# Fitting a helical minibinder to a DUF167 protein

The target, a DUF167 domain-containing protein from Sphingomonas: MNQSNNNGGLPFAADADGVTLAVRVTPRASRTEIVGVRDMTDGRLALAVRVASPPAEGKANAALIDFLADTLGIARSAINLRAGTSARLKLVRVSGDGPALAARLAALVGV

The starting binder, 68 residues long: SDYDFELDDEVLLILFAFLIGRDISALSKARRIYRAFRNDPSFRRRFYRNFSPEFIREFVRAVRELAQ

Modelled complex:
């Protein structure tokens, strides 16, 4: 298993207090799911997530937060948008045990 | 309206690499983003639309620290 200290090779980076993810959201999906890791530009990666929500930005953001909370087994209050409120590409901060959360995310995307 | 995030997506990814990933190869692009933020009102308005005030403060601080 590769160490994930280089965010140029992963769509997320951890510190002691949590993980920050780059997420590309596609609304209007039939179900909410992680699609995989997408190379956006120059090897910079984002987690591709489809959300089963109307295209309204507030609903897509809420659907993403709900999905991540359920998937990671954490409270929704631990998840905050740092950037991309009105964009498909978002920076998401997940508070908690950063190394443990990073390991769970790595397992979800098969790395 | 149009979800054209071409510039905003690239900016977000560069700032993620720079601030969170500590990827030094993103430094020159991060400095250009900072100059655009300071000098171009249209770019600055798009920047505030897409980034939280807390994130912007962290970005400005990080660029200034590396200038020293």
């Amino acid at each position: 298993m590769n160490q994930s200290n280089n965010n140029g090779g992963l769509p997320f980076a951890a510190d002691a207090d949590g993980v920050t993810l780059a997420v590309r959201v596609t609304p209007r999906a039939s179900r909410t799911e992680i699609v995989g890791v997408r190379d956006m530009t120059d090897g910079r990666l984002a987690l591709a997530v489809r959300v089963a929500s109307p295209p309204a930005e507030g609903k897509a953001n809420a659907a993403l937060i709900d999905f991540l909370a359920d998937t990671l087994g954490i409270a929704r209050s631990a998840i905050n948008l740092r950037a991309g409120t009105s964009a498909r590409l978002k920076l998401v901060r997940v508070s908690g045990d950063g190394p443990a959360l990073a390991a769970r995310l790595a397992a979800l995307v098969g790395v | 309206s149009d979800y054209d995030f071409e510039l905003d997506d690239e900016v977000l990814l560069i700032l993620f690499a720079f601030l969170i990933g500590r990827d030094i190869s993103a430094l020159s692009k991060a400095r250009r983003i900072y100059r655009a933020f300071r000098n171009d009102p249209s770019f600055r308005r798009r920047f505030y639309r897409n980034f939280s005030p807390e994130f912007i403060r962290e970005f400005v601080r990080a660029v200034r620290e590396l200038a020293q």

The site is a set of target strands and their adjoining loops. It offers nonpolar side chains such as M40, L89 and L91, a loop from G84 to R88, and the arginines R24, R44 and R82. The binder meets it mainly with helix 1 and the stretch joining helices 3 and 4.

Every structure and every binding outcome here is computed, with nothing measured. Each candidate is compared with the template, the best design up to that point.

## Around the target's R44 and R82

Q: Should A to H at position 26 and K to V at position 29 go into affinity maturation?

A: No; they are predicted to undermine binding. In helix 2 of the template, A26 grazes the target's R44, and K29 puts a positive charge beside it. Removing that repulsion sounds helpful, but the candidate cannot be placed reliably on the target, so the contacts leave the loss unexplained.

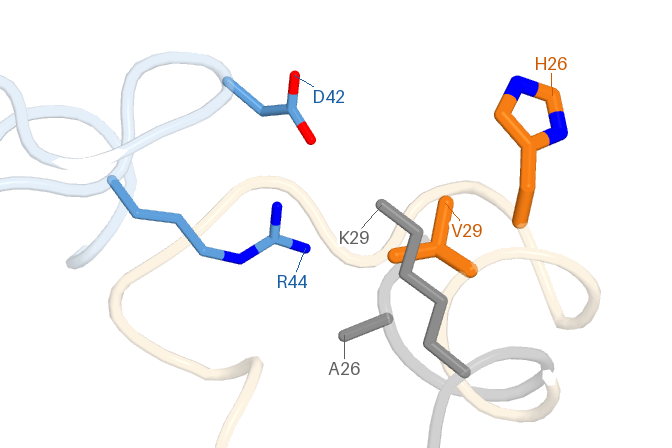
K to V at position 29 and A to H at position 26, overlaid on the template's pose near target D42 and R44, with old side chains gray, new ones orange and target residues blue. The close-ups each come from a single predicted structure, whose polar contacts are dashed; only those that persist from model to model count as bonds in the text.

Q: Is a candidate with I to L at position 14 and E to S at position 58 worth synthesizing?

A: No, it is predicted to bind worse. The binder's I14 only brushes the target's R44, while its E58 forms a salt bridge with the target's R82. Serine is short and uncharged, so losing that bridge is a plausible cause, though the changes come together and the new pose is uncertain.

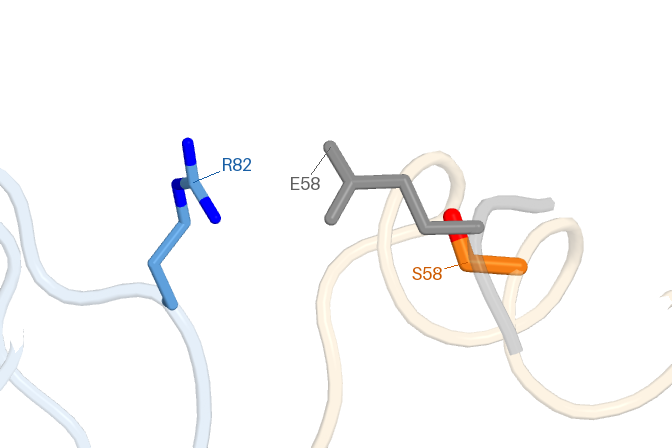
E to S at position 58, with target R82.

## Helix 1 and the target's L89 and L91

Q: Verdict on L to I at position 12?

A: Strongly beneficial, by prediction, and this becomes the template. The binder's L12 lies against target A83, L89, K90 and L91, whereas I12 concentrates on L89 and L91. The binder's D9 also gains a salt bridge with target R88 and a hydrogen bond to the L89 backbone, and its Y3 reaches target E57. Isoleucine branches closer to the backbone than leucine, which may seat the helix better for these neighbors.

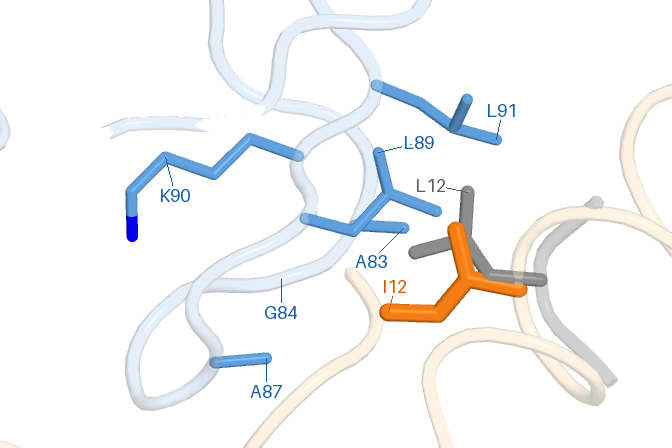
L to I at position 12, with target A83, L89, K90 and L91.

Q: What do D to E at position 4, E to L at position 10 and E to R at position 58 do to predicted affinity?

A: They reduce it sharply, leaving no dependable pose. The binder's D4 hardly reaches target S86, and its E10 has no lasting contact. Arginine at 58 would put a positive charge where E58 pairs with target R82, making it the natural suspect, although it is not tested alone.

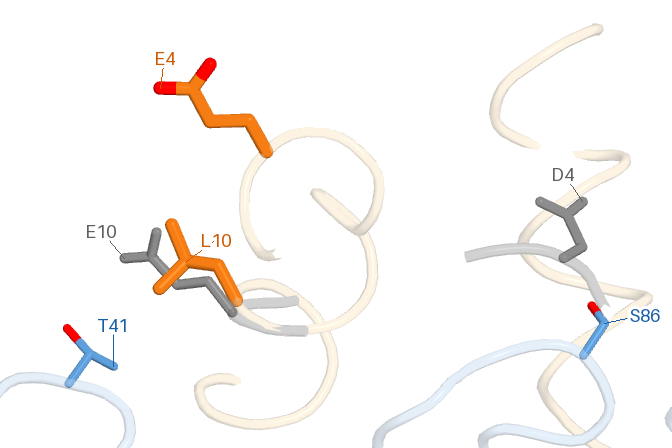
D to E at position 4 and E to L at position 10, overlaid on the template's pose near target T41 and S86.

Q: Should we carry forward I to A at position 12, R to G at position 49 and F to Y at position 51?

A: No; modelled binding falls steeply, and the pose is unresolved. The template's I12 rests on target L89 and L91, its R49 on S86 and its F51 on A83. Alanine would cover less of the leucines, and glycine could loosen helix 3, but the blame cannot be divided.

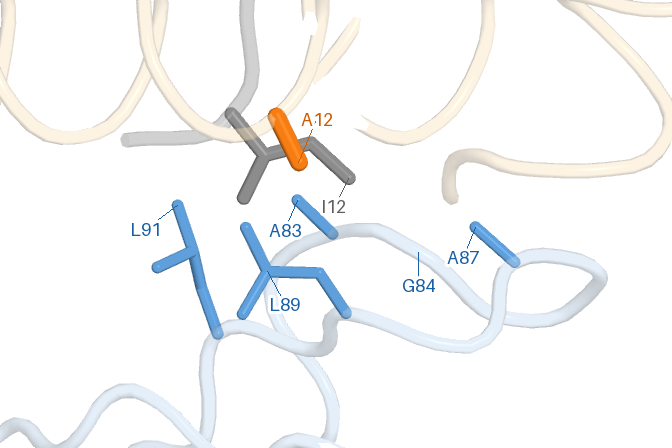
I to A at position 12, with target A83, L89 and L91.

Q: Is it worth making D to V at position 2, D to S at position 4 and S to L at position 52?

A: No, the candidate is expected to bind far worse and has no convincing placement. The binder's two aspartates have little or no contact, but its S52 lies against target R82 and shares a backbone hydrogen bond with it. Leucine keeps the same backbone atoms, yet its bulk might prevent so close an approach.

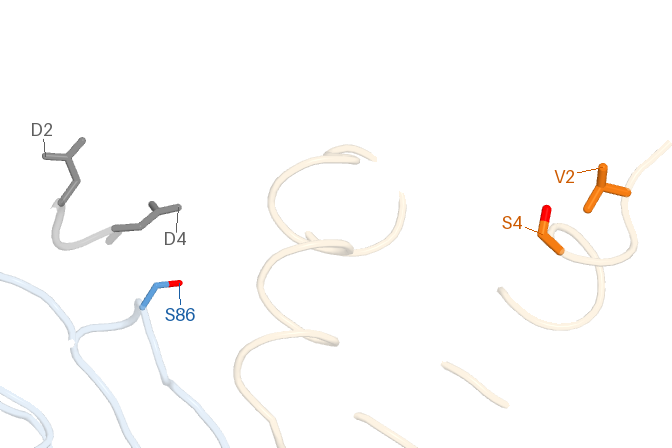
D to S at position 4 and D to V at position 2, overlaid on the template's pose near target S86.

Q: Verdict on I to L at position 12, L to F at position 13 and R to F at position 46?

A: Strongly detrimental in the prediction, with no trustworthy pose. Leucine at 12 undoes the earlier gain. The binder's L13 sits against target M40, R44 and L89, where a rigid ring may be too large, while its R46 has no regular partner.

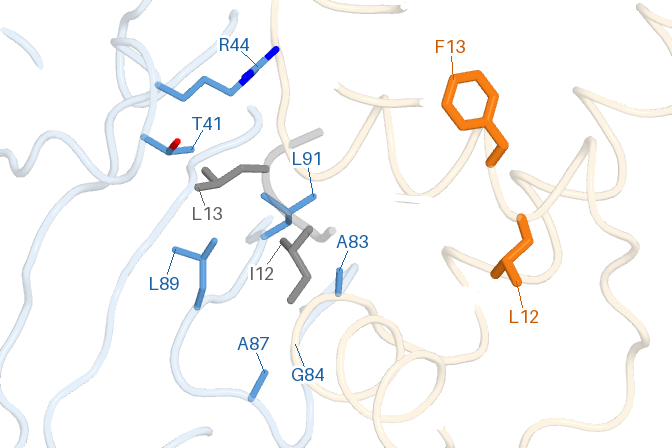
L to F at position 13 and I to L at position 12, overlaid on the template's pose near target R44, L89 and L91.

Q: Please excuse the basic question, but how do Y to E at position 3, D to N at position 9 and I to H at position 12 affect affinity?

A: They greatly reduce predicted affinity, and no clear pose emerges. The binder's Y3 contacts target P55, E57 and A87, so glutamate could face a like charge. Asparagine lacks the charge that pairs D9 with target R88, and histidine brings a polar ring to target L89 and L91. Any of these could contribute.

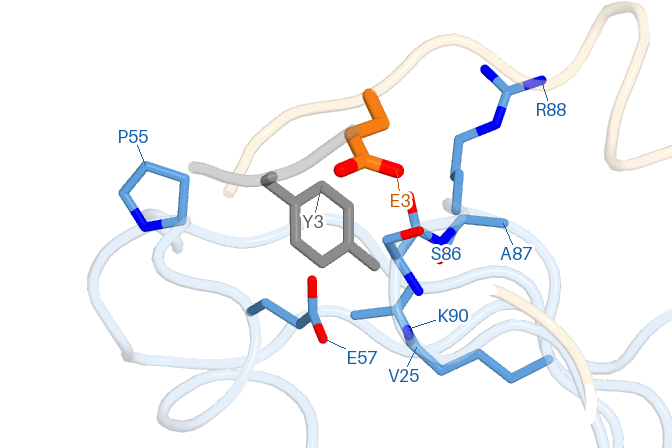
Y to E at position 3, overlaid on the template's pose near target P55, E57 and A87.

## The target's A83 and the patch around T20

Q: Should A to M at position 26 and F to Y at position 51 go into affinity maturation?

A: Yes; they are predicted to boost binding, and both enter the template. The binder's M26 just reaches target R44, and its Y51 keeps a ring on target A83. The pose shifts, separating binder Y3 from target E57, and binder F5 and D9 lose their packing and salt bridge, respectively, with target R88. These contacts do not explain the gain, but they show that tyrosine, earlier part of a losing candidate, can be accommodated.

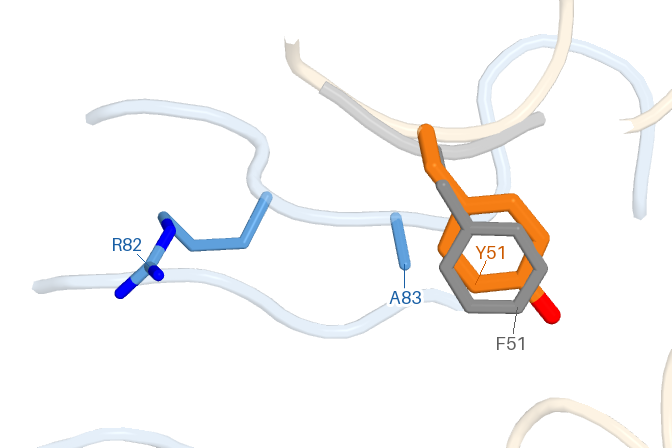
F to Y at position 51, with target R82 and A83.

Q: Is F to W at position 16 worth synthesizing if my goal is tighter predicted binding?

A: No, it probably binds worse. The binder's F16 spans target P11, F12, T20, A22 and L91. Tryptophan keeps the others but loses P11, suggesting that the larger ring settles less well among this template's side chains.

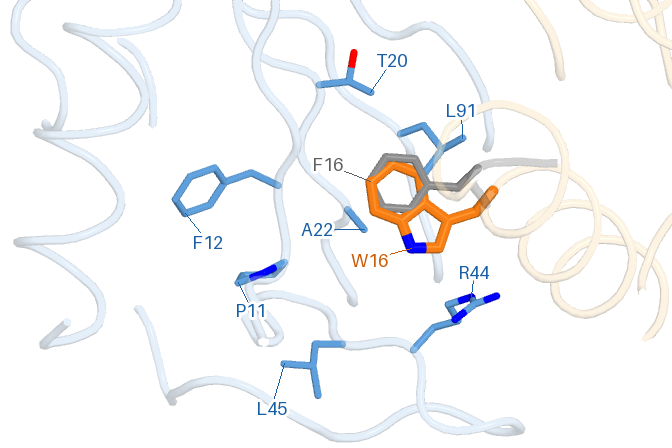
F to W at position 16, with target P11, F12, T20, A22 and L91.

Q: Verdict on G to L at position 21?

A: Very detrimental to computed binding, with the pose left in doubt. The binder's G21, at the end of helix 1, skims target N5 and N7. Leucine adds bulk and restricts the backbone, which may not suit this template's arrangement.

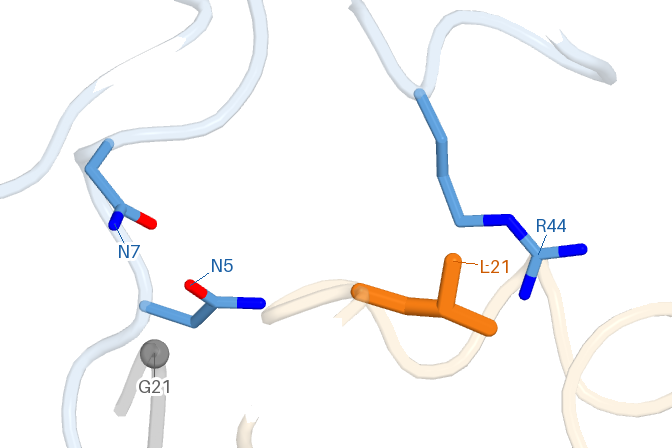
G to L at position 21, overlaid on the template's pose near target N5, N7 and R44.

Q: What does Y to V at position 51 do to affinity for the target?

A: It is predicted to reduce it severely, and the binder finds no assured position. Both phenylalanine and tyrosine here lie against target A83. Valine is shorter and branched, so this isolated change suggests that the loop needs the reach or flat face of a ring.

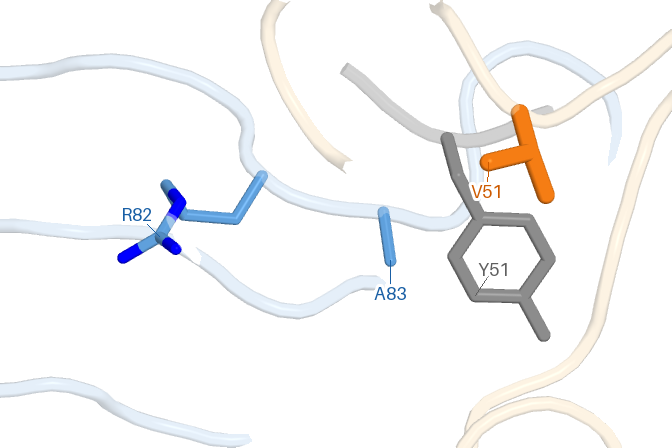
Y to V at position 51, overlaid on the template's pose near target R82 and A83.

Q: Should F to W at position 16, G to L at position 21 and Y to V at position 51 advance together?

A: No; modelled binding is far weaker, without a credible pose. The candidate alters the binder's contacts with the T20 patch, N5 and N7, and A83 at once. Each change loses alone on this template, and combining them brings no rescue.

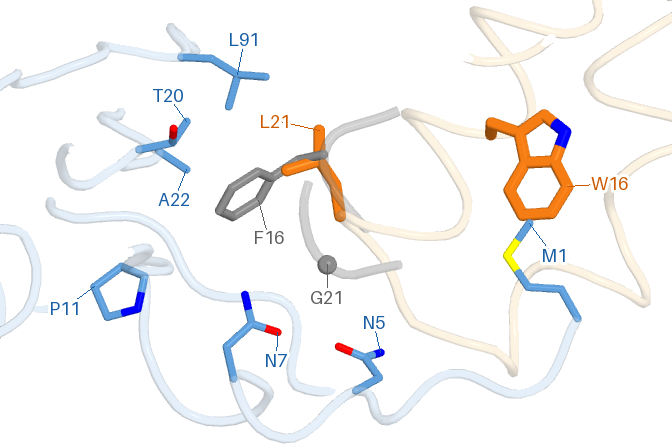
F to W at position 16 and G to L at position 21, overlaid on the template's pose near target N5, N7, P11, T20 and L91.

Q: Is a candidate with F to M at position 5, G to L at position 21 and S to P at position 28 worth making?

A: Yes, it is predicted to bind better and becomes the template. The binder's F5 has no steady partner, whereas flexible M5 settles against target A87 and R88. Binder L21 grazes target A13, and P28 stays clear of the target. Meanwhile binder F16 trades target F12 for target L21. Leucine at 21 loses badly alone, so its companions apparently change its setting, though neither can be singled out.

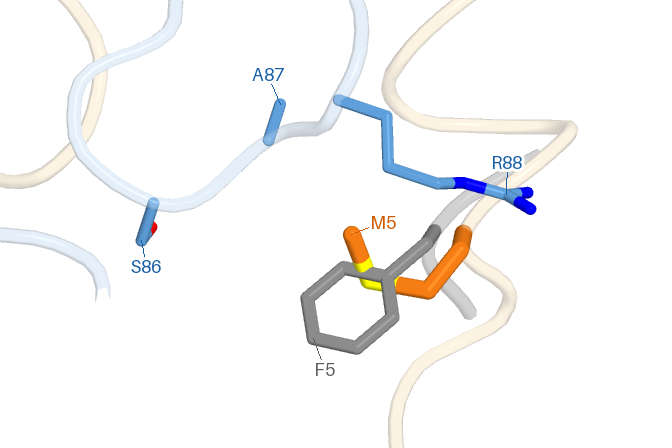
F to M at position 5, with target S86, A87 and R88.

Q: Verdict on L to G at position 13, F to W at position 16 and N to Q at position 50?

A: Beneficial in the model, and all three join the template. Glycine gives up the binder's L13 packing on target M40, R44 and L89. W16 now reaches target M40 and F12 while keeping P11, T20, L21, A22 and L91. Positions 13 and 16 are about one helical turn apart, so glycine may make room that tryptophan lacked earlier.

The binder's longer Q50 keeps the hydrogen bonds to target G84 and S86, packs against both, and adds a bond to the T85 backbone. Target R44 gains packing from binder A17 and a salt bridge with D23, and is no longer near K29. Any of these could share the credit.

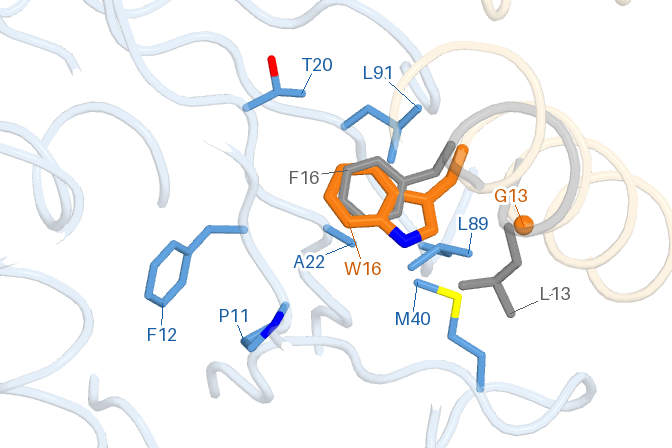
F to W at position 16 and L to G at position 13, with target P11, F12, T20, A22, M40, L89 and L91.

## Helices 1, 2 and 4

Q: What do I to P at position 24 and R to E at position 61 do to affinity?

A: They leave predicted affinity about the same, so the template stays. Neither binder position holds a steady contact before or after, which may be why a proline and a charge reversal matter so little.

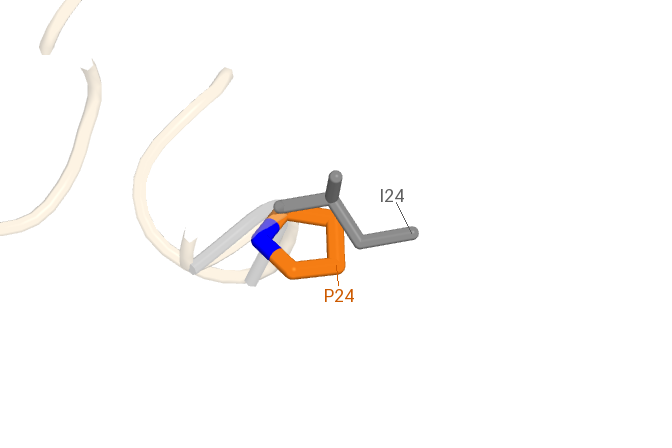
I to P at position 24, with no target residue near enough to draw.

Q: Should E to H at position 6, D to N at position 9 and E to A at position 58 go into affinity maturation?

A: No; they are expected to weaken binding. In this template, binder E6 and D9 form salt bridges with target R88, and E58 with R82. All of these disappear, as does the bridge from binder D23 to target R44. N9 still packs on target L89 and bonds to its backbone, so lost charge pairing is the likely cost.

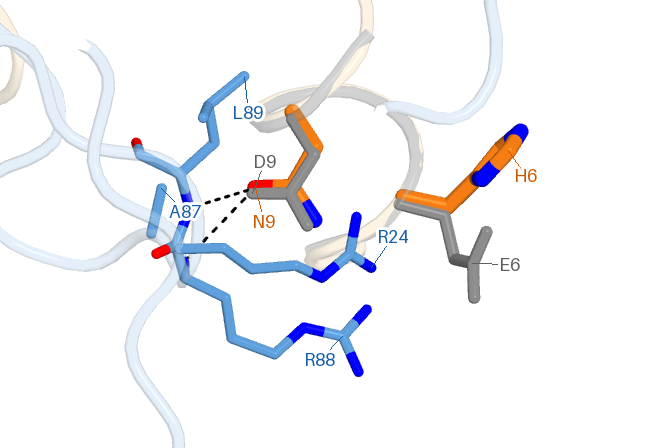
D to N at position 9 and E to H at position 6, with target R24, A87, R88 and L89.

Q: Is it worth synthesizing I to V at position 20, R to A at position 32 and F to Y at position 37?

A: Probably not; predicted binding looks unchanged, and the template stays. The binder's V20 rests on target T20 as I20 does, so the shorter side chain appears sufficient. Binder positions 32 and 37 have no persistent target contact in either form.

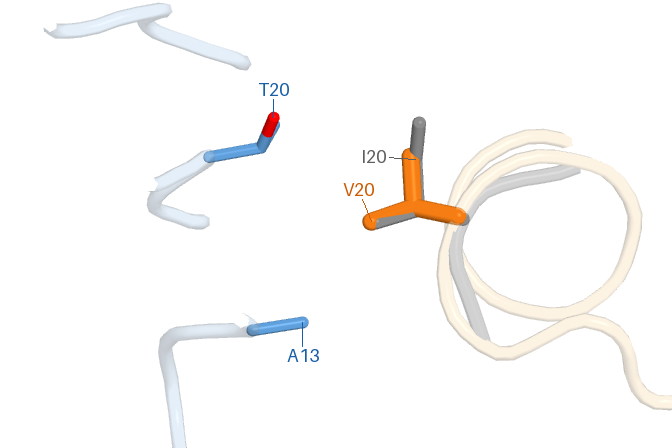
I to V at position 20, with target A13 and T20.

## What this target wants

The best design overall is the template that gains G13, W16 and Q50, retaining I12, M26, Y51, M5, L21 and P28. It is predicted to bind far better than the starting binder, with a confidently modelled interface.

Its sequence: SDYDMELDDEVIGILWAFLILRDISMLPKARRIYRAFRNDPSFRRRFYRQYSPEFIREFVRAVRELAQ

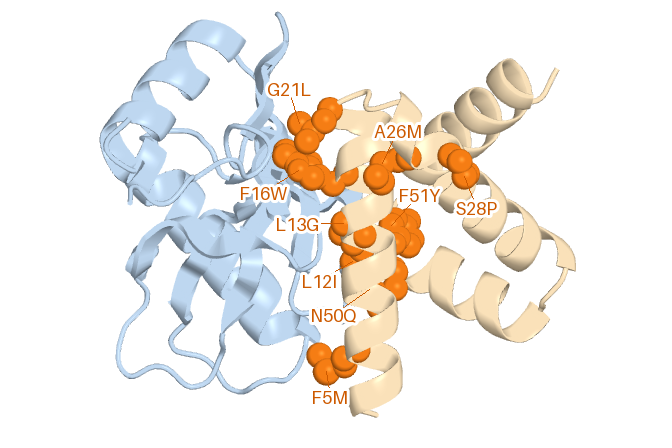
The final complex, with the target pale blue, the binder pale orange and side chains that differ from the start as orange spheres.

The predictions favor a nonpolar face on binder helix 1. Isoleucine at 12 suits target L89 and L91, and is the clearest gain from a single change. A ring at 16 covers the patch around target T20 and A22, with tryptophan favored in the company of G13 and Q50. Isoleucine or valine serves at 20.

They also favor close contact with the target's stretch from R82 to S86. Binder Q50 and S52 supply hydrogen bonds, an aromatic residue at 51 covers A83, and F55 lies on R82 and L91. Around these, acidic binder residues meet target arginines: E6 and D9 at R88, D23 at R44, and E58 at R82.

The predictions argue against valine at 51 and, less directly, against removing those acids, putting alanine or histidine at 12, or adding bulk at 13 or 52. Avoid judging W16 or L21 in isolation, since each loses alone yet belongs to the best predicted design.